User: Which surface of Altered inheritance of mitochondria protein 24 does this minibinder cover?

Target: MEMAGRLPKPDRTNLGAGDLGGLTLVPGLCKFGSDVTIPTDCTINGSSTDTWIFQVTGNLIMAANMRIALIGGAKASNIVWQVAGYVEVEAGAHMEGILLVKTAAHFRTGSSLNGRILAQTAVALQSSTVTQPTQPDLRRILAQTADILV

Starting binder: ETLRERVDRFTDGVEERIVAQVDEEDHERVRAAVAEFRRMLREVVSLPLSEDEAETQAIIAMARFAARLPPSEMGNVYVFNIGELMEIARDR

This is the structural model for those sequences.
Amino acid sequence: MEMAGRLPKPDRTNLGAGDLGGLTLVPGLCKFGSDVTIPTDCTINGSSTDTWIFQVTGNLIMAANMRIALIGGAKASNIVWQVAGYVEVEAGAHMEGILLVKTAAHFRTGSSLNGRILAQTAVALQSSTVTQPTQPDLRRILAQTADILV
Amino acid sequence: ETLRERVDRFTDGVEERIVAQVDEEDHERVRAAVAEFRRMLREVVSLPLSEDEAETQAIIAMARFAARLPPSEMGNVYVFNIGELMEIARDR
């Protein structure tokens, strides 16, 4: 019997008090009981098999002209932002990952996303670019599922 | 209604909604992606997971589903009932 049935507990809670600007984000599950802001550039550092899950109770707001940079081999298809509020990506900002938004997502003029947007109420794109991410490694998905079966 | 039946009803609705947002040539691809999503969610609701664990696994399943979808009429964007998914995951 696999002993991997480790509860998917958050690796971090309220990282940066919800302010991710200037941080280098390592893989894992981050939960926020508040809004999350990205007021300055932010880096996601990990391998092509690492996963980032950000669960946000409030809104996700990314400031104009700021960027999320992927380094080390991190893939946007392995980055998930689940947002209970709205998402606002201000003019010229660049976001990475799969956005699962319970309300609405607004991408202002010139903003971009390497990823997908699934929103419940609305999506507004103002001359914005959304690029499809690389598909995840299926073997890794199956391994994660097996770890949960305990 | 069982949790499995809720998953099936929810994913049938998802399929219908997504199919309406893509070109006919992509319908088979969408149906295949939905089938895998349904399989993953059925597994999640069948396991003895805590509410938090189930929610996280449902989020992972939805993200994998989203990554497989073809472009919609709005490009890489879909309108989708995420709230219902979270309720199913929590309702253990």

Advisor: It covers a largely hydrophobic face of the target's strands, including Val80, Leu100 and Leu118. The binder's third helix lies across this face, while a short binder strand pairs with the backbone of target Ile117 and Ala119. The structures here are modeled, so every effect on binding is a prediction, not a measurement.

User: What do the binder mutations p.Glu53Arg and p.Leu69Phe do together?

Advisor: Glu53, in the third helix, touches target Leu7, and the backbone of loop residue Leu69 hydrogen-bonds to target Arg116. This candidate is predicted to bind more weakly than the start. Both contacts persist, but the binder shifts and its Asn76 loses target Arg116, which may contribute.

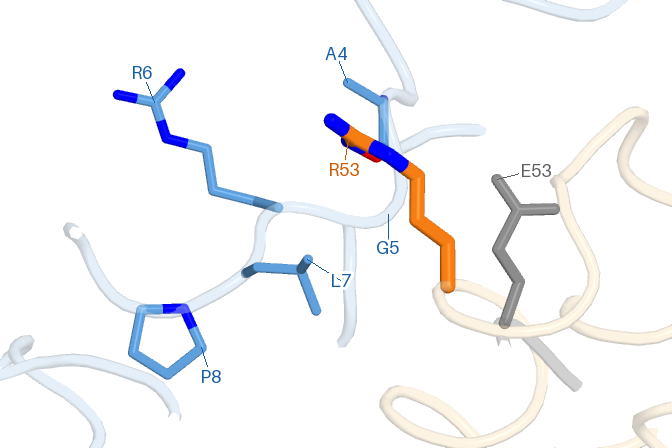
p.Glu53Arg, old side chain gray and new orange, with target Arg6, Leu7 and Pro8 in blue. Here and below, any dashes link polar atoms that lie close in one sampled model; the text counts only contacts that most of the models share.

User: What about p.Arg29Thr, p.Arg64Val and p.Ala66Tyr?

Advisor: Arg29, in the second helix, sits near the like-charged target Arg116. In the third, Arg64 contacts target Asn78, Pro136 and Ile141, and Ala66 meets target Leu118. Predicted affinity is lower. Thr29 makes no lasting contact, Val64 keeps only Ile141, and Tyr66 reaches target Ile98 and Arg116 through Leu118. Lost contacts or added bulk could be responsible.

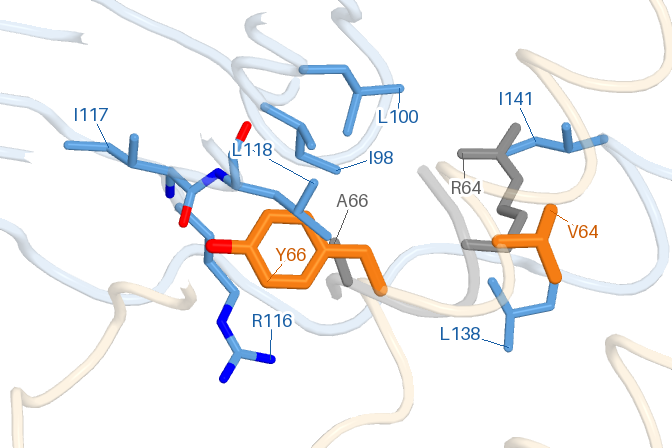
p.Ala66Tyr and p.Arg64Val with target Ile98, Leu118 and Ile141.

User: And p.Leu47Phe?

Advisor: Loop residue Leu47 rests against target Leu149. Predicted affinity is about the same. Phe47 has no stable partner, suggesting that this contact matters little.

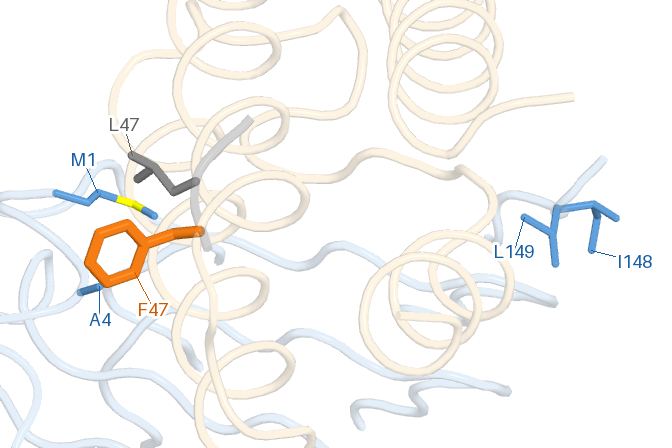
p.Leu47Phe with target Ile148 and Leu149.

User: How do p.Met40Glu, p.Gln57Phe and p.Ala66Lys fare?

Advisor: These helical positions respectively graze target Ile141, touch Ile148 and meet Leu118. The candidate is strongly disfavored by the calculation. The binder cannot be placed reliably, so no contacts explain the result.

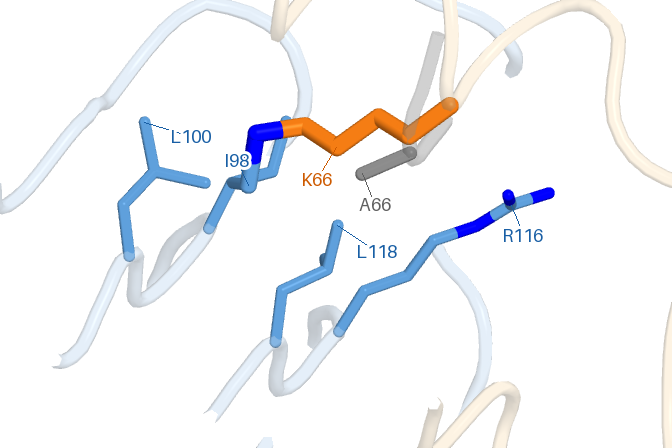
p.Ala66Lys with target Ile98, Arg116 and Leu118.

User: What happens with p.Ala67Asn?

Advisor: Ala67, late in the third helix, touches target Pro136. The mutation is predicted to strengthen binding greatly, and this becomes the running best. The binder shifts, with Asn67 lying against target Ser77 and hydrogen-bonding to its backbone. An amide can make this bond where a methyl cannot, which plausibly explains the gain.

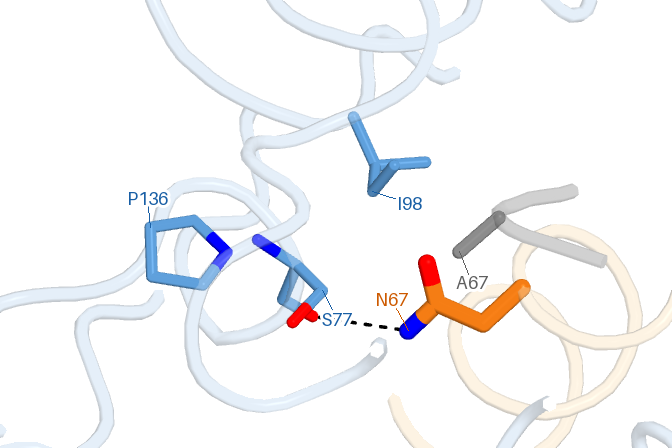
p.Ala67Asn with target Ser77, Ile98 and Pro136.

User: On that background, what does p.Ile59Arg do?

Advisor: Ile59, in the same helix, nestles against target Gln55 and Gln82. Predicted affinity is much lower. Arg59 keeps both neighbors, but the binder moves and its Tyr78 loses target Leu118. A long, charged side chain probably fits here less well than a compact hydrophobic one.

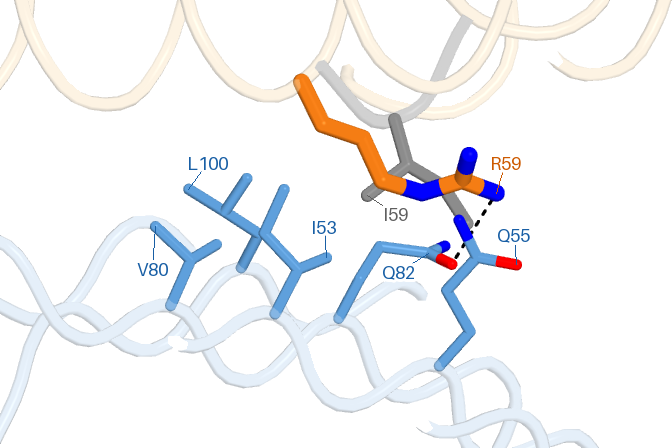
p.Ile59Arg with target Gln55, Val80 and Gln82.

User: And p.Ala66Glu?

Advisor: Ala66 touches target Leu118, and its backbone bonds to target Arg116. The mutation is expected to reduce affinity sharply. Glu66 adds contacts with target Ile98 and the Ile117 backbone, but fitting a larger, charged group among hydrophobic residues probably costs more than these return.

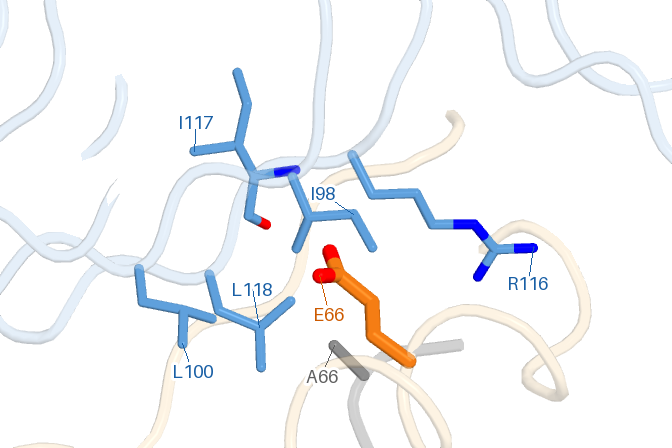
p.Ala66Glu with target Ile98, Ile117 and Leu118.

User: What about p.Leu69Phe with p.Tyr78Phe?

Advisor: Leu69 bonds through its backbone to target Arg116, while strand residue Tyr78 pairs with target Ile117 and Ala119 and touches Leu118. The pair is predicted to weaken binding. Phe69 keeps its bond, but the binder shifts, and both Phe78 and binder Asn76 lose their backbone pairing, a possible cause.

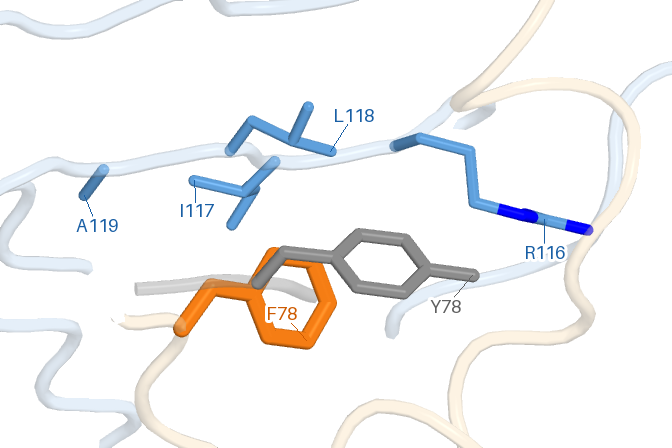
p.Tyr78Phe with target Ile117, Leu118 and Ala119.

User: And p.Leu69Phe alone?

Advisor: Leu69 again starts with its backbone bond to target Arg116. This candidate is disfavored by the calculation. That bond survives, but binder Asn76 loses hydrogen bonds to target Arg116 and Val130 as the binder moves. The bulkier ring may displace the loop.

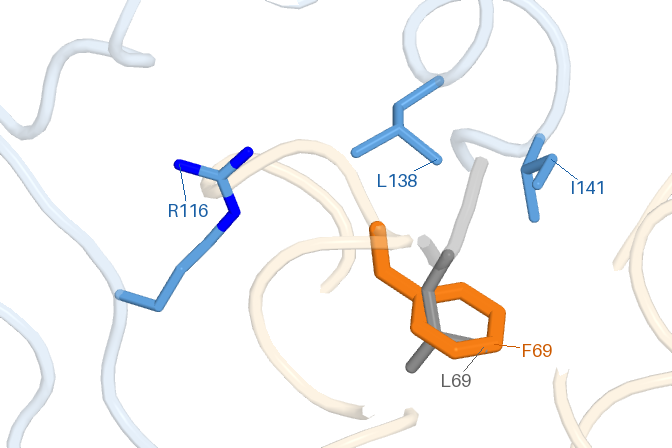
p.Leu69Phe, with the old binder overlaid on the new pose, and target Arg116, Leu138 and Ile141.

User: What comes of p.Arg64Pro and p.Asn76Gly?

Advisor: Arg64 now touches target Met1. Loop residue Asn76 contacts target Arg116, Val130 and Gln132 and pairs with Ile117. The candidate is predicted to bind more tightly and becomes the running best. Pro64 only brushes Met1, and Gly76 keeps just the Ile117 pairing, while binder Asn67 gains a backbone bond to Arg116. Glycine may ease the turn into the strand, but neither mutation is isolated.

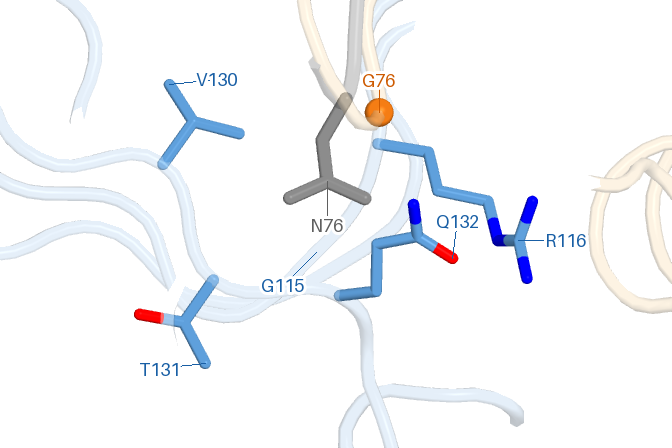
p.Asn76Gly with target Arg116, Val130 and Gln132.

User: How about p.Met62Ala, p.Pro64Arg and p.Asn81Pro?

Advisor: Helical Met62 touches target Leu100, Pro64 brushes target Met1, and loop residue Asn81 hydrogen-bonds to target Gln120. Predicted affinity is higher, so all three carry forward. Ala62 keeps Leu100, Arg64 skims target Met1 and Glu2, and Pro81 grazes Gln120. Binder Ile59 and Ala63 gain contact with target Val80, so the helix may sit better, though the credit cannot be divided.

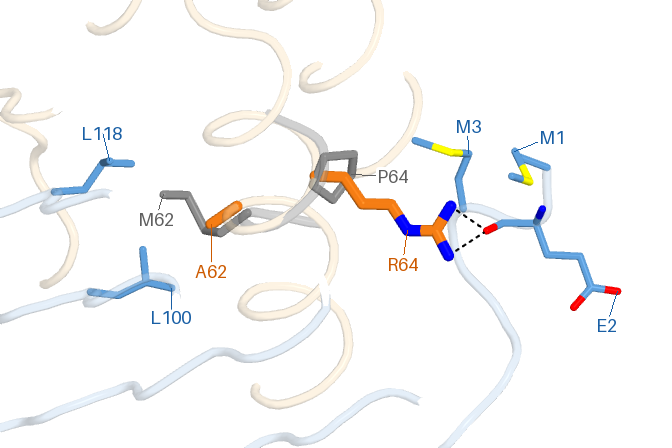
p.Pro64Arg and p.Met62Ala with target Met1, Glu2 and Leu100.

User: What do p.Glu53Asp, p.Ile60Glu and p.Ile82Leu do?

Advisor: Glu53 touches target Leu7, and Ile60 target Ile53. Ile82, in the fourth helix, meets target Leu100 and Lys102. Predicted affinity hardly changes, so the running best stays. Asp53 loses its contact and Glu60 nearly does, while Leu82 adds target Val101. Losses and gains may cancel.

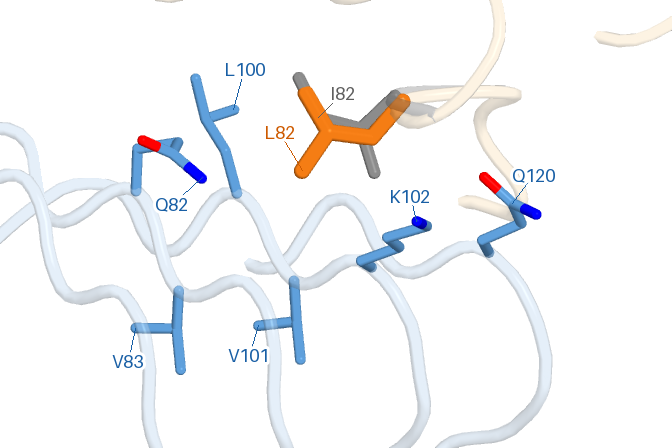
p.Ile82Leu with target Leu100, Val101 and Lys102.

User: And p.Arg64Ala, p.Ala66Lys and p.Val79Met?

Advisor: Arg64 skims target Met1 and Glu2, Ala66 meets target Leu118, and strand residue Val79 grazes target Ala119 and Gln120. This candidate is predicted to bind far more weakly. Ala64 loses contact, Met79 reaches target Thr121, and Lys66 lies against target Ile98, Leu118 and the positive Arg116. Crowding and repulsion are plausible, although the mutations are not separated.

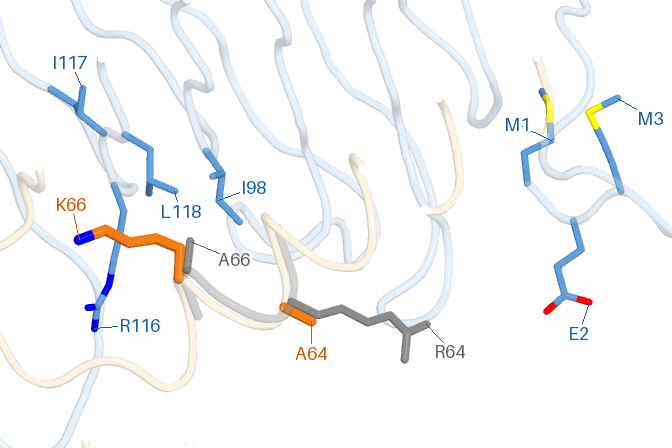
p.Ala66Lys and p.Arg64Ala with target Met1, Arg116 and Leu118.

User: What about p.Met40Asp?

Advisor: Met40, in the second helix, has no persistent target partner. The calculation is essentially indifferent, and the mutation is not kept. Asp40 also makes no lasting contact, probably explaining the tolerance.

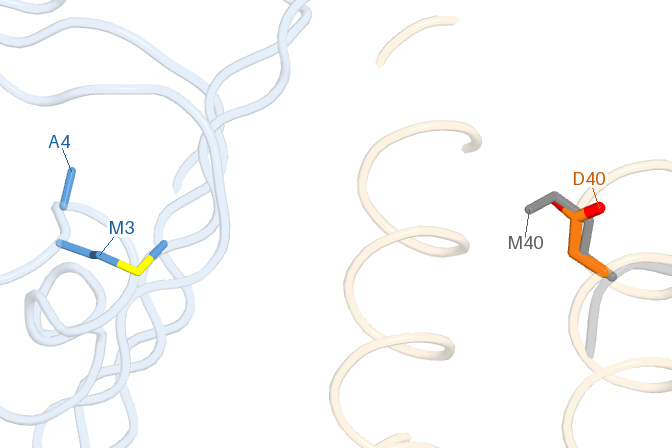
p.Met40Asp with target Met3 and Ala4.

User: And p.Gln57Ala?

Advisor: Gln57 now rests against target Leu7. Affinity is expected to stay level, leaving the running best in place. Alanine keeps the contact, so the amide seems dispensable.

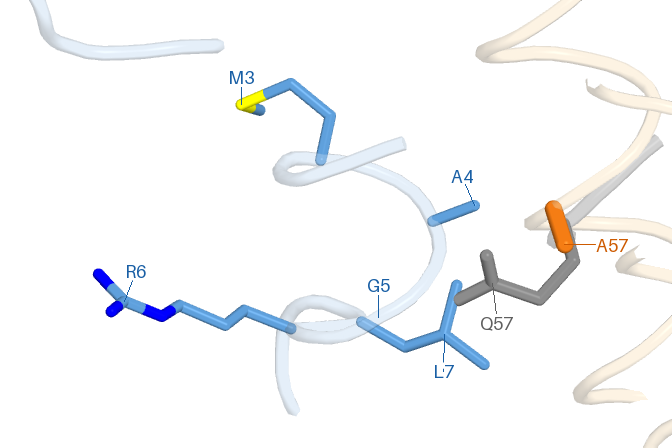
p.Gln57Ala with target Gly5, Arg6 and Leu7.

User: How do p.Glu36Tyr and p.Val44Met compare?

Advisor: Both sit in the second helix without a consistent target contact. Predicted binding is similar, and neither carries forward. The new side chains likewise appear to stay outside the interface.

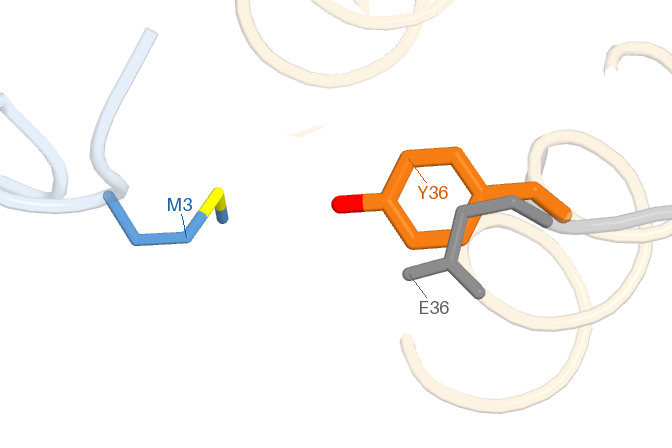
p.Glu36Tyr with target Met3.

User: What happens with p.Ala66Trp and p.Leu69Asp?

Advisor: Both original residues bond through their backbones to target Arg116, and Ala66 touches target Leu118. The pair is predicted to weaken binding greatly. Trp66 keeps its contacts, but Asp69 loses its bond, and binder Ile59 and Ala62 leave target Val80 and Leu100. The large ring may lift the helix, though aspartate could also contribute.

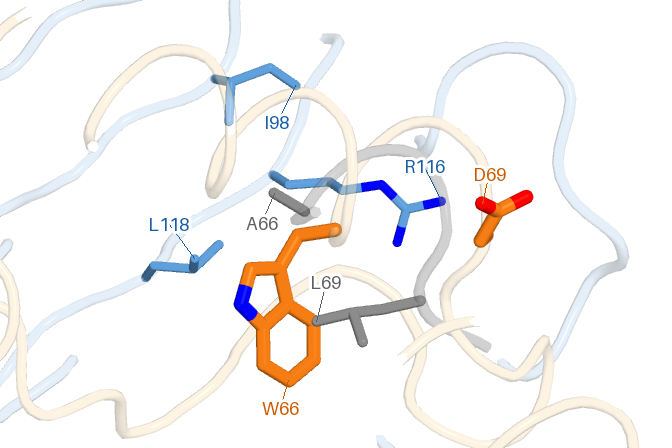
p.Ala66Trp and p.Leu69Asp with target Ile98, Arg116 and Leu118.

User: And p.Phe80Leu?

Advisor: Phe80, just past the strand, touches target Leu118 and pairs with Ala119. Predicted affinity is about equal, so phenylalanine stays. Leu80 preserves both interactions, suggesting that the ring is not essential.

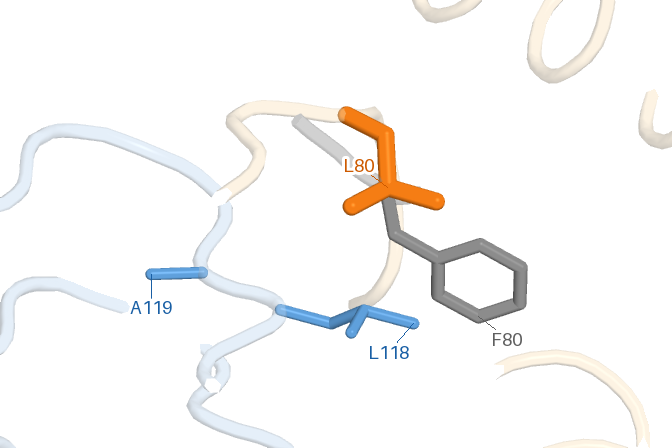
p.Phe80Leu with target Leu118 and Ala119.

User: Which candidate is best overall?

Advisor: The one carrying p.Met62Ala, p.Ala67Asn, p.Asn76Gly and p.Asn81Pro, with Arg64 restored. It is predicted to bind far more tightly than the start, with a confidently modeled interface.

Final binder: ETLRERVDRFTDGVEERIVAQVDEEDHERVRAAVAEFRRMLREVVSLPLSEDEAETQAIIAAARFANRLPPSEMGGVYVFPIGELMEIARDR

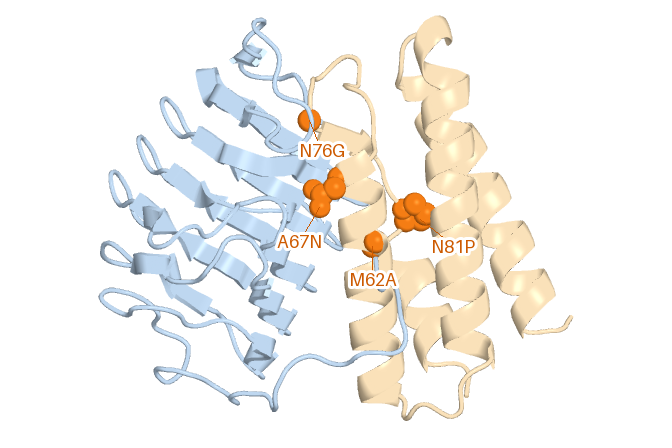
The final complex, target pale blue and binder pale orange, with side chains that differ from the start as orange spheres.

User: What does this target want from a binder?

Advisor: The predictions favor a helix lying close against the target's strands, with hydrophobic Ile59 by target Val80, small residues at binder positions 62, 63 and 66, and Asn67 bonding to the backbone of target Ser77. They also favor intact backbone pairing from binder Gly76, Tyr78 and Phe80 to target Ile117 and Ala119, with hydrophobic side chains at binder positions 80 and 82 covering target Leu118 and Leu100.

Binder positions 36, 40, 44, 47 and 57 each tolerate some change. The predictions disfavor arginine at 59, phenylalanine at 69, and every candidate with a bulky or charged residue at 66, even when that residue makes more contacts.